Mutations in an antibody Fv modelled against an actinomycete thioesterase domain-containing protein

The target is a thioesterase domain-containing protein from Actinomycetes: MWADDRASRDLGMEATTVEVDHAVVRMTVTDSMVNGHAIAHGGFIFTLADSAFALACNSRGQLTVAAGADVAFVTSARLGDVLVADARQRTTYGRSGITDVTVTRESDGAVVAEFRGRSRSLPPR

The starting binder is an antibody Fv: VH: EVQLVQSGAEVKKPGSSVKVSCKASGGAFRLYAFSWVRQAPGQGLEWMGGIIPLYGTAYYAQKFQGRVTITADESTSTAYMELSSLRSEDTAVYYCARSLLLFGPSDFKSWGQGTLVTVSS VL: NFMLTQPHSVSESPGKTVTISCTRSSGSISKYGAYWYQQRPGSAPTTVIYRENYRASGVPDRFSGSIDSSSNSASLTISGLKTEDEADYYCQSYDSSLGVGVFGGGTKLTVL

The predicted pose of the binder on its target:
């Protein structure tokens, strides 16, 4: 499951907060993540938000998977920017959950993206 | 930030067992893997095994298979390592280390303070 | 199982650069990654490098990690050596297909 998640491992992500319903993950925009104008590809920003979402929604003990997600890219990120994804699980209802993630640039606090994930817990084994 | 606090030093006789505890703070216990690493006096770090509490799965280095039992108790946020049939060469400092499952079981960002276990006559 | 081989000791003068190697005996070190830990006497280890070349929070940028796939090895490079860098350094690698984590034998760095 998560133990072999090479996507998160290969992108150099670091969790700075991991709590019940709350996770913060940092990622530096590297050369492999940018286009010819040194602007980060949205897919990497999405992956960062999705990783923080996964930590927050799995924090309560039931194995939980993504059921859907929504992202708005607000400001571009550039080579060398440090991005901070702050994920907070807002509510749970039955086996479903909603988690919001705000991605900011560490240097100036600019909002890079807003993300809303819907999650679904799996039945106990 | 996150602290791993281990139980205190122990003096044991050969042939006995020791159980070392590792209490984690900071919540979200199930998101982590816990490993046990020992260091004999003047020697290097030796990985003994670990546990993934979310799966309830423990795994062990071949050298320790059959002598070590690693468990976790989510209700107290505590991991345990029990080593049986102690010998004098088991004298070591025993560390617990914690990694986030999402980033891989070897990324030991947090270490306990260590527990000295002395095995003597 | 696999082994990680490190030099027993290295030494260098303050201000200079040292490189500590870590060679994996089987299985790809680039596939499974390498991690570097610093341990001062009497203290628990601390992470310096994770996932081959990422510095842990609070680690100075004079510490860097690299992988050489052709020799199946990882390297920790410390530039601008300071006396506070004197410590034991351990590499580690994990093989998820074997379910095994392994430490190298450790390298004592002396700063003269």
């Amino acid at each position: 499951m998560w133990a072999d998640d090479r996507a998160s491992r290969d992108l150099g992500m670091e969790a700075t907060t991991v709590e019940v319903d709350h996770a913060v993950v940092r990622m530096t925009v590297t050369d492999s993540m940018v286009n010819g104008h040194a602007i980060a590809h949205g897919g990497f920003i999405f992956t960062l938000a999705d990783s923080a979402f996964a930590l927050a929604c799995n924090s309560r003990g039931q194995l939980t998977v993504a059921a859907g997600a929504d992202v708005a890219f607000v400001t571009s990120a550039r080579l060398g920017d440090v991005l901070v994804a702050d994920a907070r699980q807002r509510t749970t209802y039955g086996r479903s959950g909603i988690t919001d993630v705000t991605v900011t640039r560490e240097s100036d606090g600019a909002v890079v993206a807003e993300f809303r994930g819907r999650s679904r817990s799996l039945p106990p084994r | 930030e996150v602290q791993l606090v281990q139980s205190g030093a122990e003096v044991k006789k050969p042939g006995s067992s020791v159980k070392v505890s590792c209490k984690a703070s900071g919540g979200a216990f199930r998101l982590y893997a816990f490993s046990w690493v020992r260091q004999a006096p003047g020697q290097g770090l030796e990985w003994m095994g670990g546990i993934i509490p979310l799966y309830g799965t423990a795994y062990y280095a071949q050298k320790f298979q059959g002598r070590v039992t690693i468990t976790a108790d989510e209700s107290t946020s505590t991991a345990y390592m029990e080593l049986s049939s102690l010998r004098s060469e088991d004298t070591a400092v025993y560390y617990c280390a914690r990694s986030l499952l999402l980033f891989g079981p070897s990324d030991f960002k947090s270490w306990g303070q260590g527990t000295l276990v002395t095995v003597s006559s | 199982n696999f082994m990680l081989t490190q030099p027993h000791s290295v030494s260098e003068s303050p201000g200079k650069t040292v490189t500590i190697s870590c060679t994996r005996s089987s299985g790809s070190i680039s596939k499974y990654g390498a991690y570097w830990y610093q341990q001062r006497p009497g203290s628990a280890p601390t992470t310096v490098i994770y996932r081959e070349n990422y510095r842990a929070s609070g680690v100075p940028d004079r510490f860097s990690g690299s992988i050489d796939s052709s020799s199946n090895s990882a390297s920790l490079t410390i530039s601008g050596l300071k006396t506070e860098d004197e410590a034991d350094y351990y590499c580690q690698s994990y093989d998820s297909s074997l379910g095994v984590g392994v430490f190298g034998g450790g390298t004592k760095l002396t700063v003269l």

All structures and binding effects described here come from computation rather than measurement. Binder residues carry H: (heavy chain) or L: (light chain) and are numbered sequentially along each chain. Target residues have no prefix.

The site combines helical residues, including Trp2, Ser8, Arg9, Ser51 and Leu55, with the strand residues Glu14, Ala15 and Val18. In the starting design, CDR-H1 and CDR-H3 cover the largely nonpolar surface around Trp2, Val18 and Leu55. CDR-L2 meets the more polar stretch from Arg9 to Glu14, and H:Lys109 forms a salt bridge with Glu14.

1. H:Arg30Lys, H:Leu31Ile and H:Leu54Asp together are predicted to weaken binding, so the starting design remains the parent. In its CDR-H1, H:Arg30 hydrogen-bonds to the Gly61 backbone and H:Leu31 lies against Trp2, Val18, Leu55, Asn58 and Ser59. H:Leu54 in CDR-H2 grazes Gly61 and Leu63. The variant cannot be placed reliably, leaving its contacts unknown. A reshaped side chain at H:31 or a charge near Leu63 could contribute.

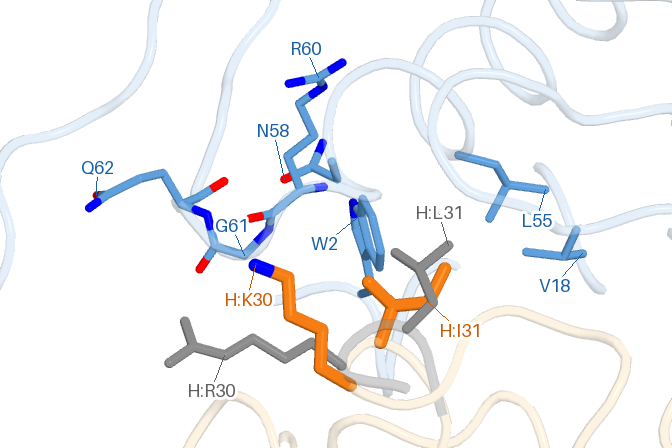
H:Leu31Ile and H:Arg30Lys are overlaid on the parent's pose, with old side chains gray, new ones orange and target residues, including Val18, Leu55 and Gly61, blue. Throughout, dashed lines are the polar contacts of just the one model drawn; the discussion ignores those that don't recur across predictions.

2. With H:Leu100Tyr in CDR-H3, predicted affinity decreases, and the parent is kept. The leucine rests against Val18, whereas the tyrosine variant has no dependable binding geometry. The space beside Val18 may be too small for an aromatic ring.

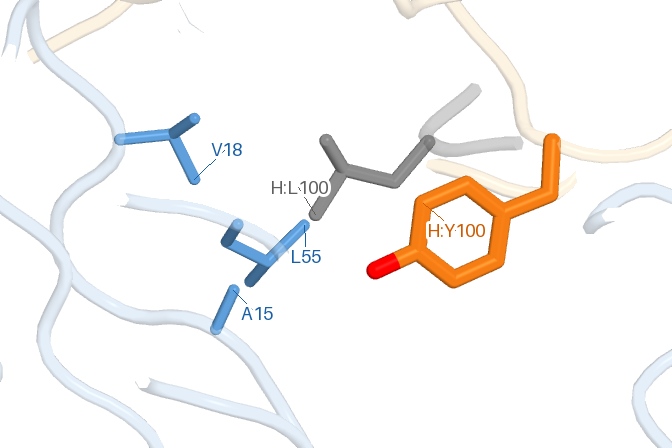
H:Leu100Tyr is overlaid on the parent's pose beside Ala15, Val18 and Leu55.

3. Pairing H:Leu101Tyr with H:Leu102Gly gives a predicted loss, and neither is retained. Both CDR-H3 leucines contact Trp2, and H:Leu102 also reaches Asp5, Ser51 and Leu55. The variant's placement is uncertain. Glycine removes a nonpolar side chain and may loosen the loop, but its effect cannot be separated from the tyrosine's.

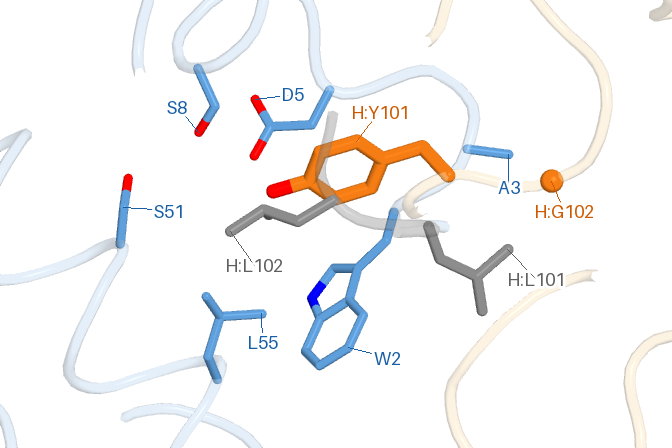
H:Leu101Tyr and H:Leu102Gly are superimposed on the parent's pose near Trp2, Asp5, Ser51 and Leu55.

4. H:Tyr32Lys in CDR-H1 is predicted to weaken binding and is dropped. The tyrosine leans on Val18, and no trustworthy arrangement emerges with lysine. A flexible, charged side chain is plausibly a poorer cover for valine than a ring.

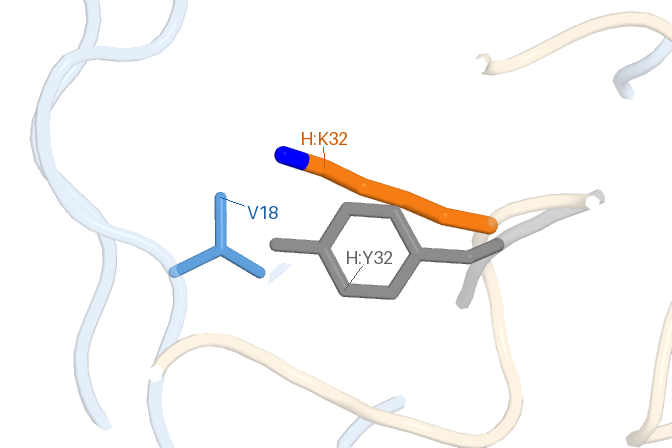
H:Tyr32Lys is laid onto the parent's pose next to Val18.

5. The combination of H:Arg30Asn, L:Lys31Arg and L:Gly99Asn yields a large predicted gain and becomes the parent. H:Asn30 stays against Gly61 without arginine's hydrogen bond. In CDR-L1, a lysine that skims Arg6 and Arg9 becomes an arginine near the like-charged Arg6, while L:Asn99 in CDR-L3 makes a new, faint contact with Asp4. Elsewhere, H:Tyr55 gains a hydrogen bond to the Trp2 backbone and L:Ser57 loses one to Glu14. These mixed changes do not readily explain so large a gain, and no single mutation can be credited.

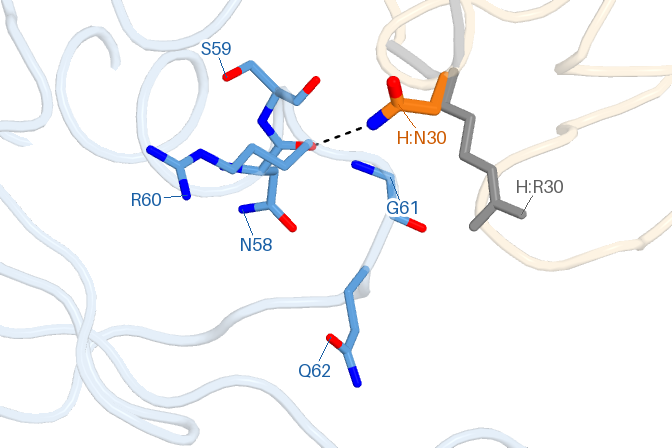
H:Arg30Asn is shown with the target segment from Asn58 to Gln62.

6. With H:Leu102Tyr, predicted affinity decreases sharply, so leucine stays. In the current parent it sits among Ser8, Ser51 and Leu55. Tyrosine keeps Leu55 but trades the serines for Trp2 and Ala54. H:Leu31 loses contact with Trp2, although L:Arg31 gains a backbone hydrogen bond to Arg6. The larger, rigid ring probably cannot occupy the space that leucine fills.

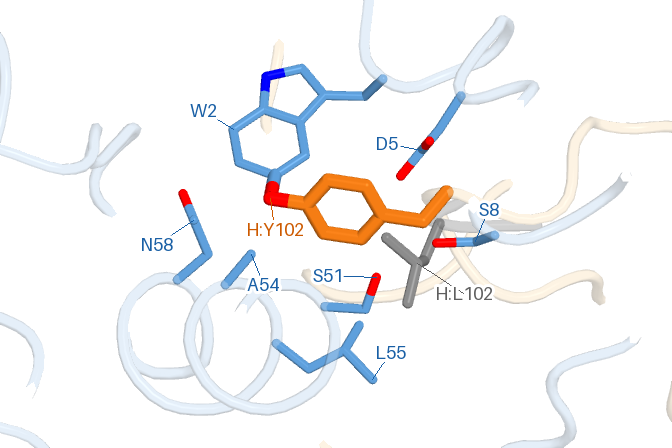
H:Leu102Tyr appears among Trp2, Ser8, Ser51, Ala54 and Leu55.

7. H:Tyr55Phe in CDR-H2 brings a predicted loss and is not carried forward. Phenylalanine preserves the ring's contact with Leu63, but the hydrogen bond to the Trp2 backbone disappears. L:Arg31 also no longer lies close to the charge of Arg6. Because the mutation removes only a hydroxyl, the missing hydrogen bond is the likely cause.

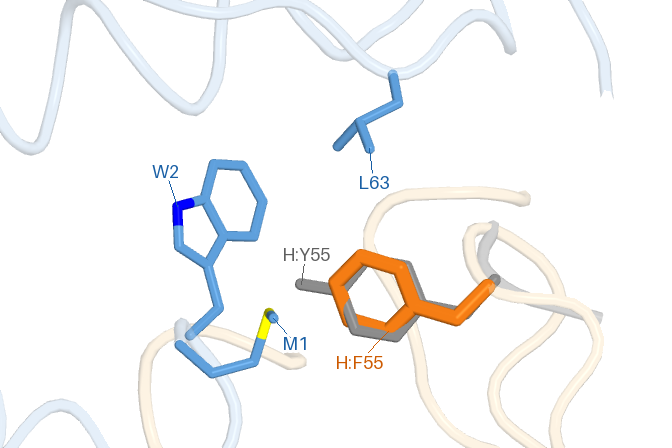
H:Tyr55Phe is shown with Met1, Trp2 and Leu63.

8. H:Asn30Arg, H:Tyr55Phe and H:Leu102Ile are jointly predicted to weaken binding greatly, and the parent stands. The original residues contact Gly61, the Trp2 backbone and Leu63, and the surface formed by Ser8, Ser51 and Leu55. The variant's position is too uncertain to assign new contacts. H:Tyr55Phe is unfavorable alone, and the larger loss here suggests an added cost from one or both of the others.

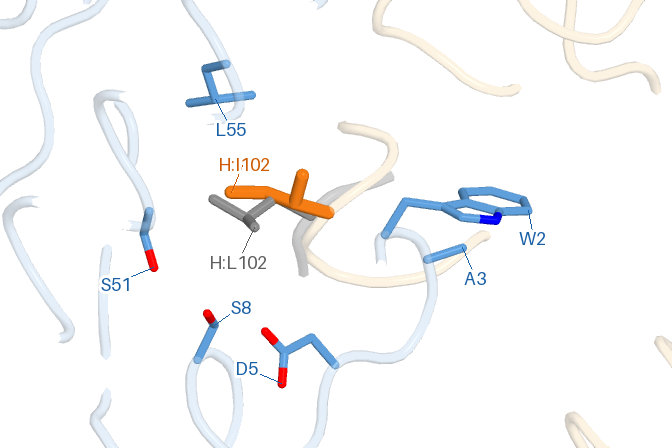
H:Leu102Ile is drawn with Trp2, Ser8, Ser51 and Leu55.

9. With L:Ser30Pro in CDR-L1, predicted affinity increases, and this variant becomes the parent. Serine has no persistent target contact, whereas L:Pro30 and its neighbor L:Arg31 both form backbone hydrogen bonds to Arg6. L:Glu52 gains a salt bridge with Arg9 but approaches the like-charged Asp10, and L:Arg51 loses its bond to the Arg9 backbone. Proline restricts backbone rotation and may hold the loop in a shape that suits Arg6.

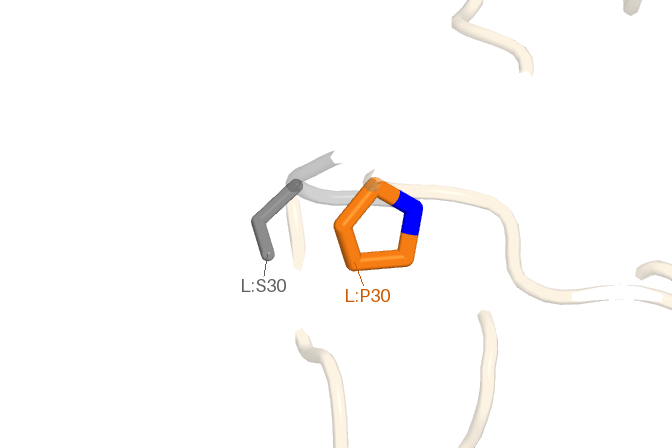
L:Ser30Pro is shown with no target residue near enough to draw.

10. H:Leu100Val with L:Tyr54Lys is predicted to strengthen binding, and both pass into the parent. Valine only brushes Val18 and Leu55, where leucine makes fuller contact. In CDR-L2, tyrosine's contact with Gly12 gives way to a marginal one between lysine and Glu14. L:Tyr35 gains a hydrogen bond to Arg9 and framework residue L:Tyr50 settles against Glu14, although L:Arg51 nears the positive charge of Arg9. The benefit may come from a reseated light chain or added positive charge near Glu14, but neither mutation is tested alone.

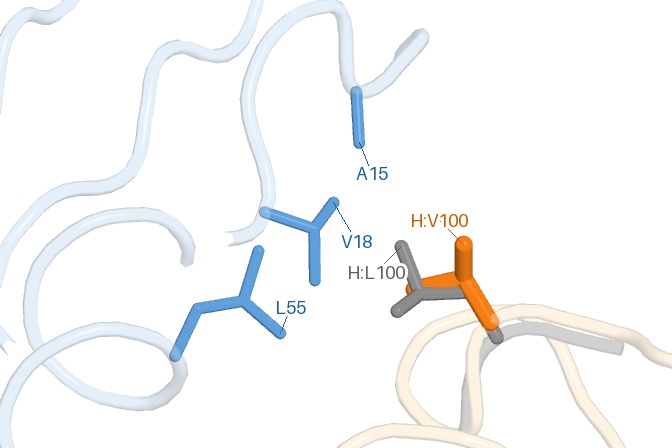
H:Leu100Val appears beside Ala15, Val18 and Leu55.

11. L:Gly101Val in CDR-L3 leaves predicted affinity essentially unchanged, and the parent is kept. Neither residue makes lasting contact with the target, so the added nonpolar group presumably has nothing there to engage.

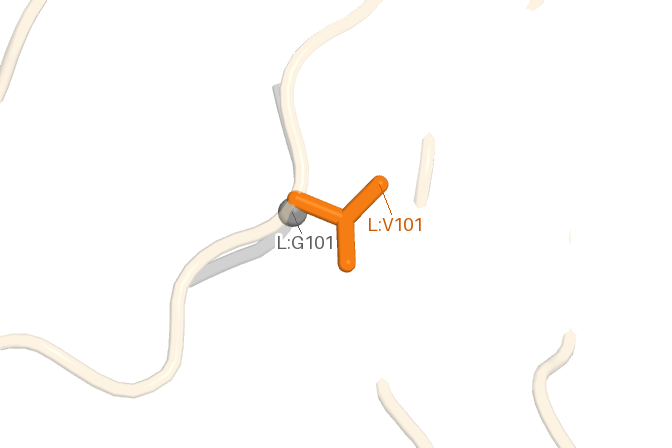
L:Gly101Val is shown with no target residue within drawing range.

12. Together, H:Tyr59Asn, H:Asp107Ser and L:Glu52Asn produce a large predicted loss and are discarded. The heavy-chain positions, in CDR-H2 and CDR-H3, lack stable target contacts before and after, while L:Asn52 gives up the salt bridge with Arg9. H:Tyr55 loses its bond to Trp2, H:Leu102 exchanges Ser8 and Ser51 for Asp5, and H:Phe103 picks up Val25 and Leu55. This rearrangement suggests that residues outside the interface may help position the binding loops.

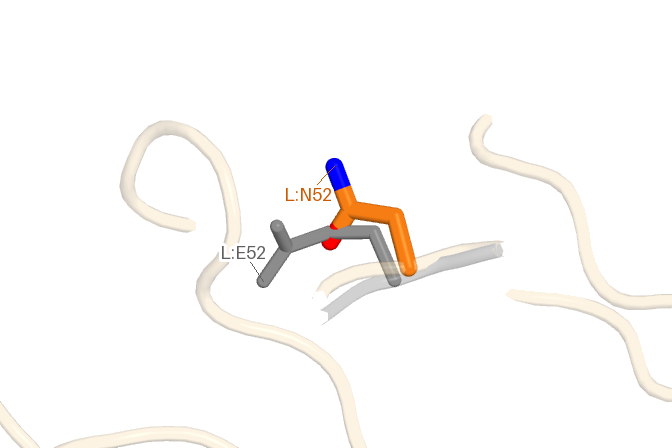
L:Glu52Asn is shown with the parent laid onto the variant's pose and no target residue close enough to draw.

13. With H:Asn30Arg and L:Glu52Asn, predicted affinity stays about the same, and the parent is retained. Where H:Asn30 simply touches Gly61, arginine hydrogen-bonds to the backbones of Asn58, Arg60 and Gly61. H:Val100 gains contact with Ala15 and Val18, and H:Phe103 adds a backbone hydrogen bond to Arg9. However, the Arg9 salt bridge is lost, H:Ala28 leaves Val20, and H:Leu54 leaves Gly61 and Gln62. These changes may cancel, so the salt bridge appears dispensable in at least this setting.

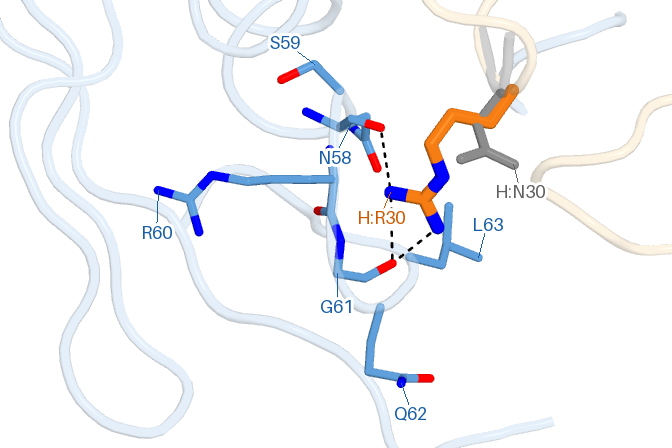
H:Asn30Arg is drawn with the target segment from Asn58 to Leu63.

14. H:Leu31Ile and H:Leu102Ile are together predicted to weaken binding greatly, and neither is adopted. H:Ile31 keeps leucine's partners, Val18, Leu55, Asn58 and Ser59, while H:Ile102 retains Ser8 and Leu55 but loses Ser51. Trp2 parts from H:Tyr55 and H:Leu101 to meet H:Ala33, H:Ile52 and H:Tyr59, and H:Pro105 loses Ala3. Isoleucine branches closer to the backbone than leucine, which may disturb the fit at either position or both.

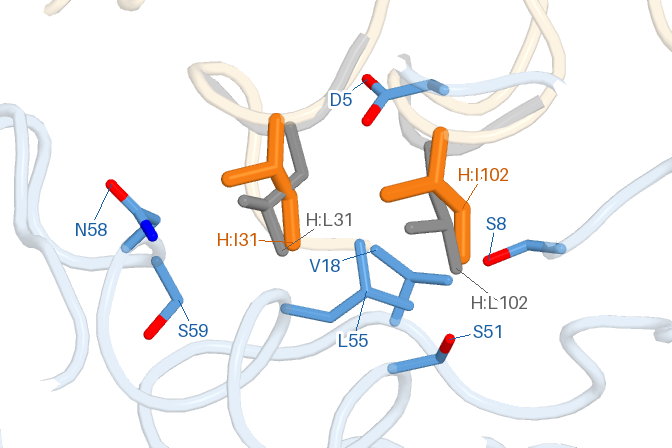
H:Leu31Ile and H:Leu102Ile appear with Ser8, Val18, Ser51, Leu55 and Asn58.

Variant 10 is the best design overall, with a large predicted gain in affinity over the start. It carries H:Arg30Asn, H:Leu100Val, L:Ser30Pro, L:Lys31Arg, L:Tyr54Lys and L:Gly99Asn, and its interface is modelled with confidence.

Its sequence is: VH: EVQLVQSGAEVKKPGSSVKVSCKASGGAFNLYAFSWVRQAPGQGLEWMGGIIPLYGTAYYAQKFQGRVTITADESTSTAYMELSSLRSEDTAVYYCARSVLLFGPSDFKSWGQGTLVTVSS VL: NFMLTQPHSVSESPGKTVTISCTRSSGSIPRYGAYWYQQRPGSAPTTVIYRENKRASGVPDRFSGSIDSSSNSASLTISGLKTEDEADYYCQSYDSSLNVGVFGGGTKLTVL

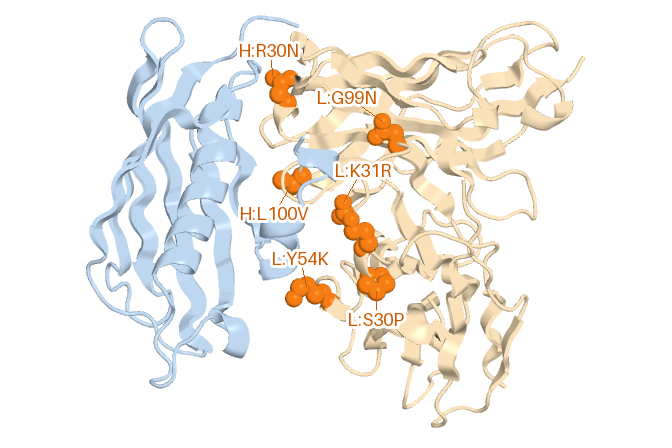
The whole final complex shows the target in pale blue, the binder in pale orange and the side chains that differ from the start as orange spheres.

The predictions favor a closely fitted, nonpolar heavy-chain core. Leucines at H:31 and H:102 share Leu55, H:Leu101 meets Trp2, and H:Tyr32 covers Val18. H:Phe103, never varied, spans Ser8, Arg9 and Met13 to Ala15. A modest aliphatic side chain suits H:100, and H:55 favors tyrosine, apparently for its hydrogen bond to the Trp2 backbone.

Around this core, the predictions favor polar partners for the target's charges. Proline at L:30 accompanies backbone hydrogen bonds to Arg6. L:Tyr35 and L:Glu52 engage Arg9, while H:Lys109, L:Arg51 and L:Tyr50 engage Glu14. H:30 can accommodate asparagine or arginine, depending on the accompanying residues.

The clearest changes to avoid are tyrosine at H:100 or H:102, lysine at H:32 and removal of the H:Tyr55 hydroxyl, each predicted to weaken binding on its own. Isoleucine at H:31 or H:102 and glycine at H:102 also appear unfavorable, although that evidence comes only from combined mutations.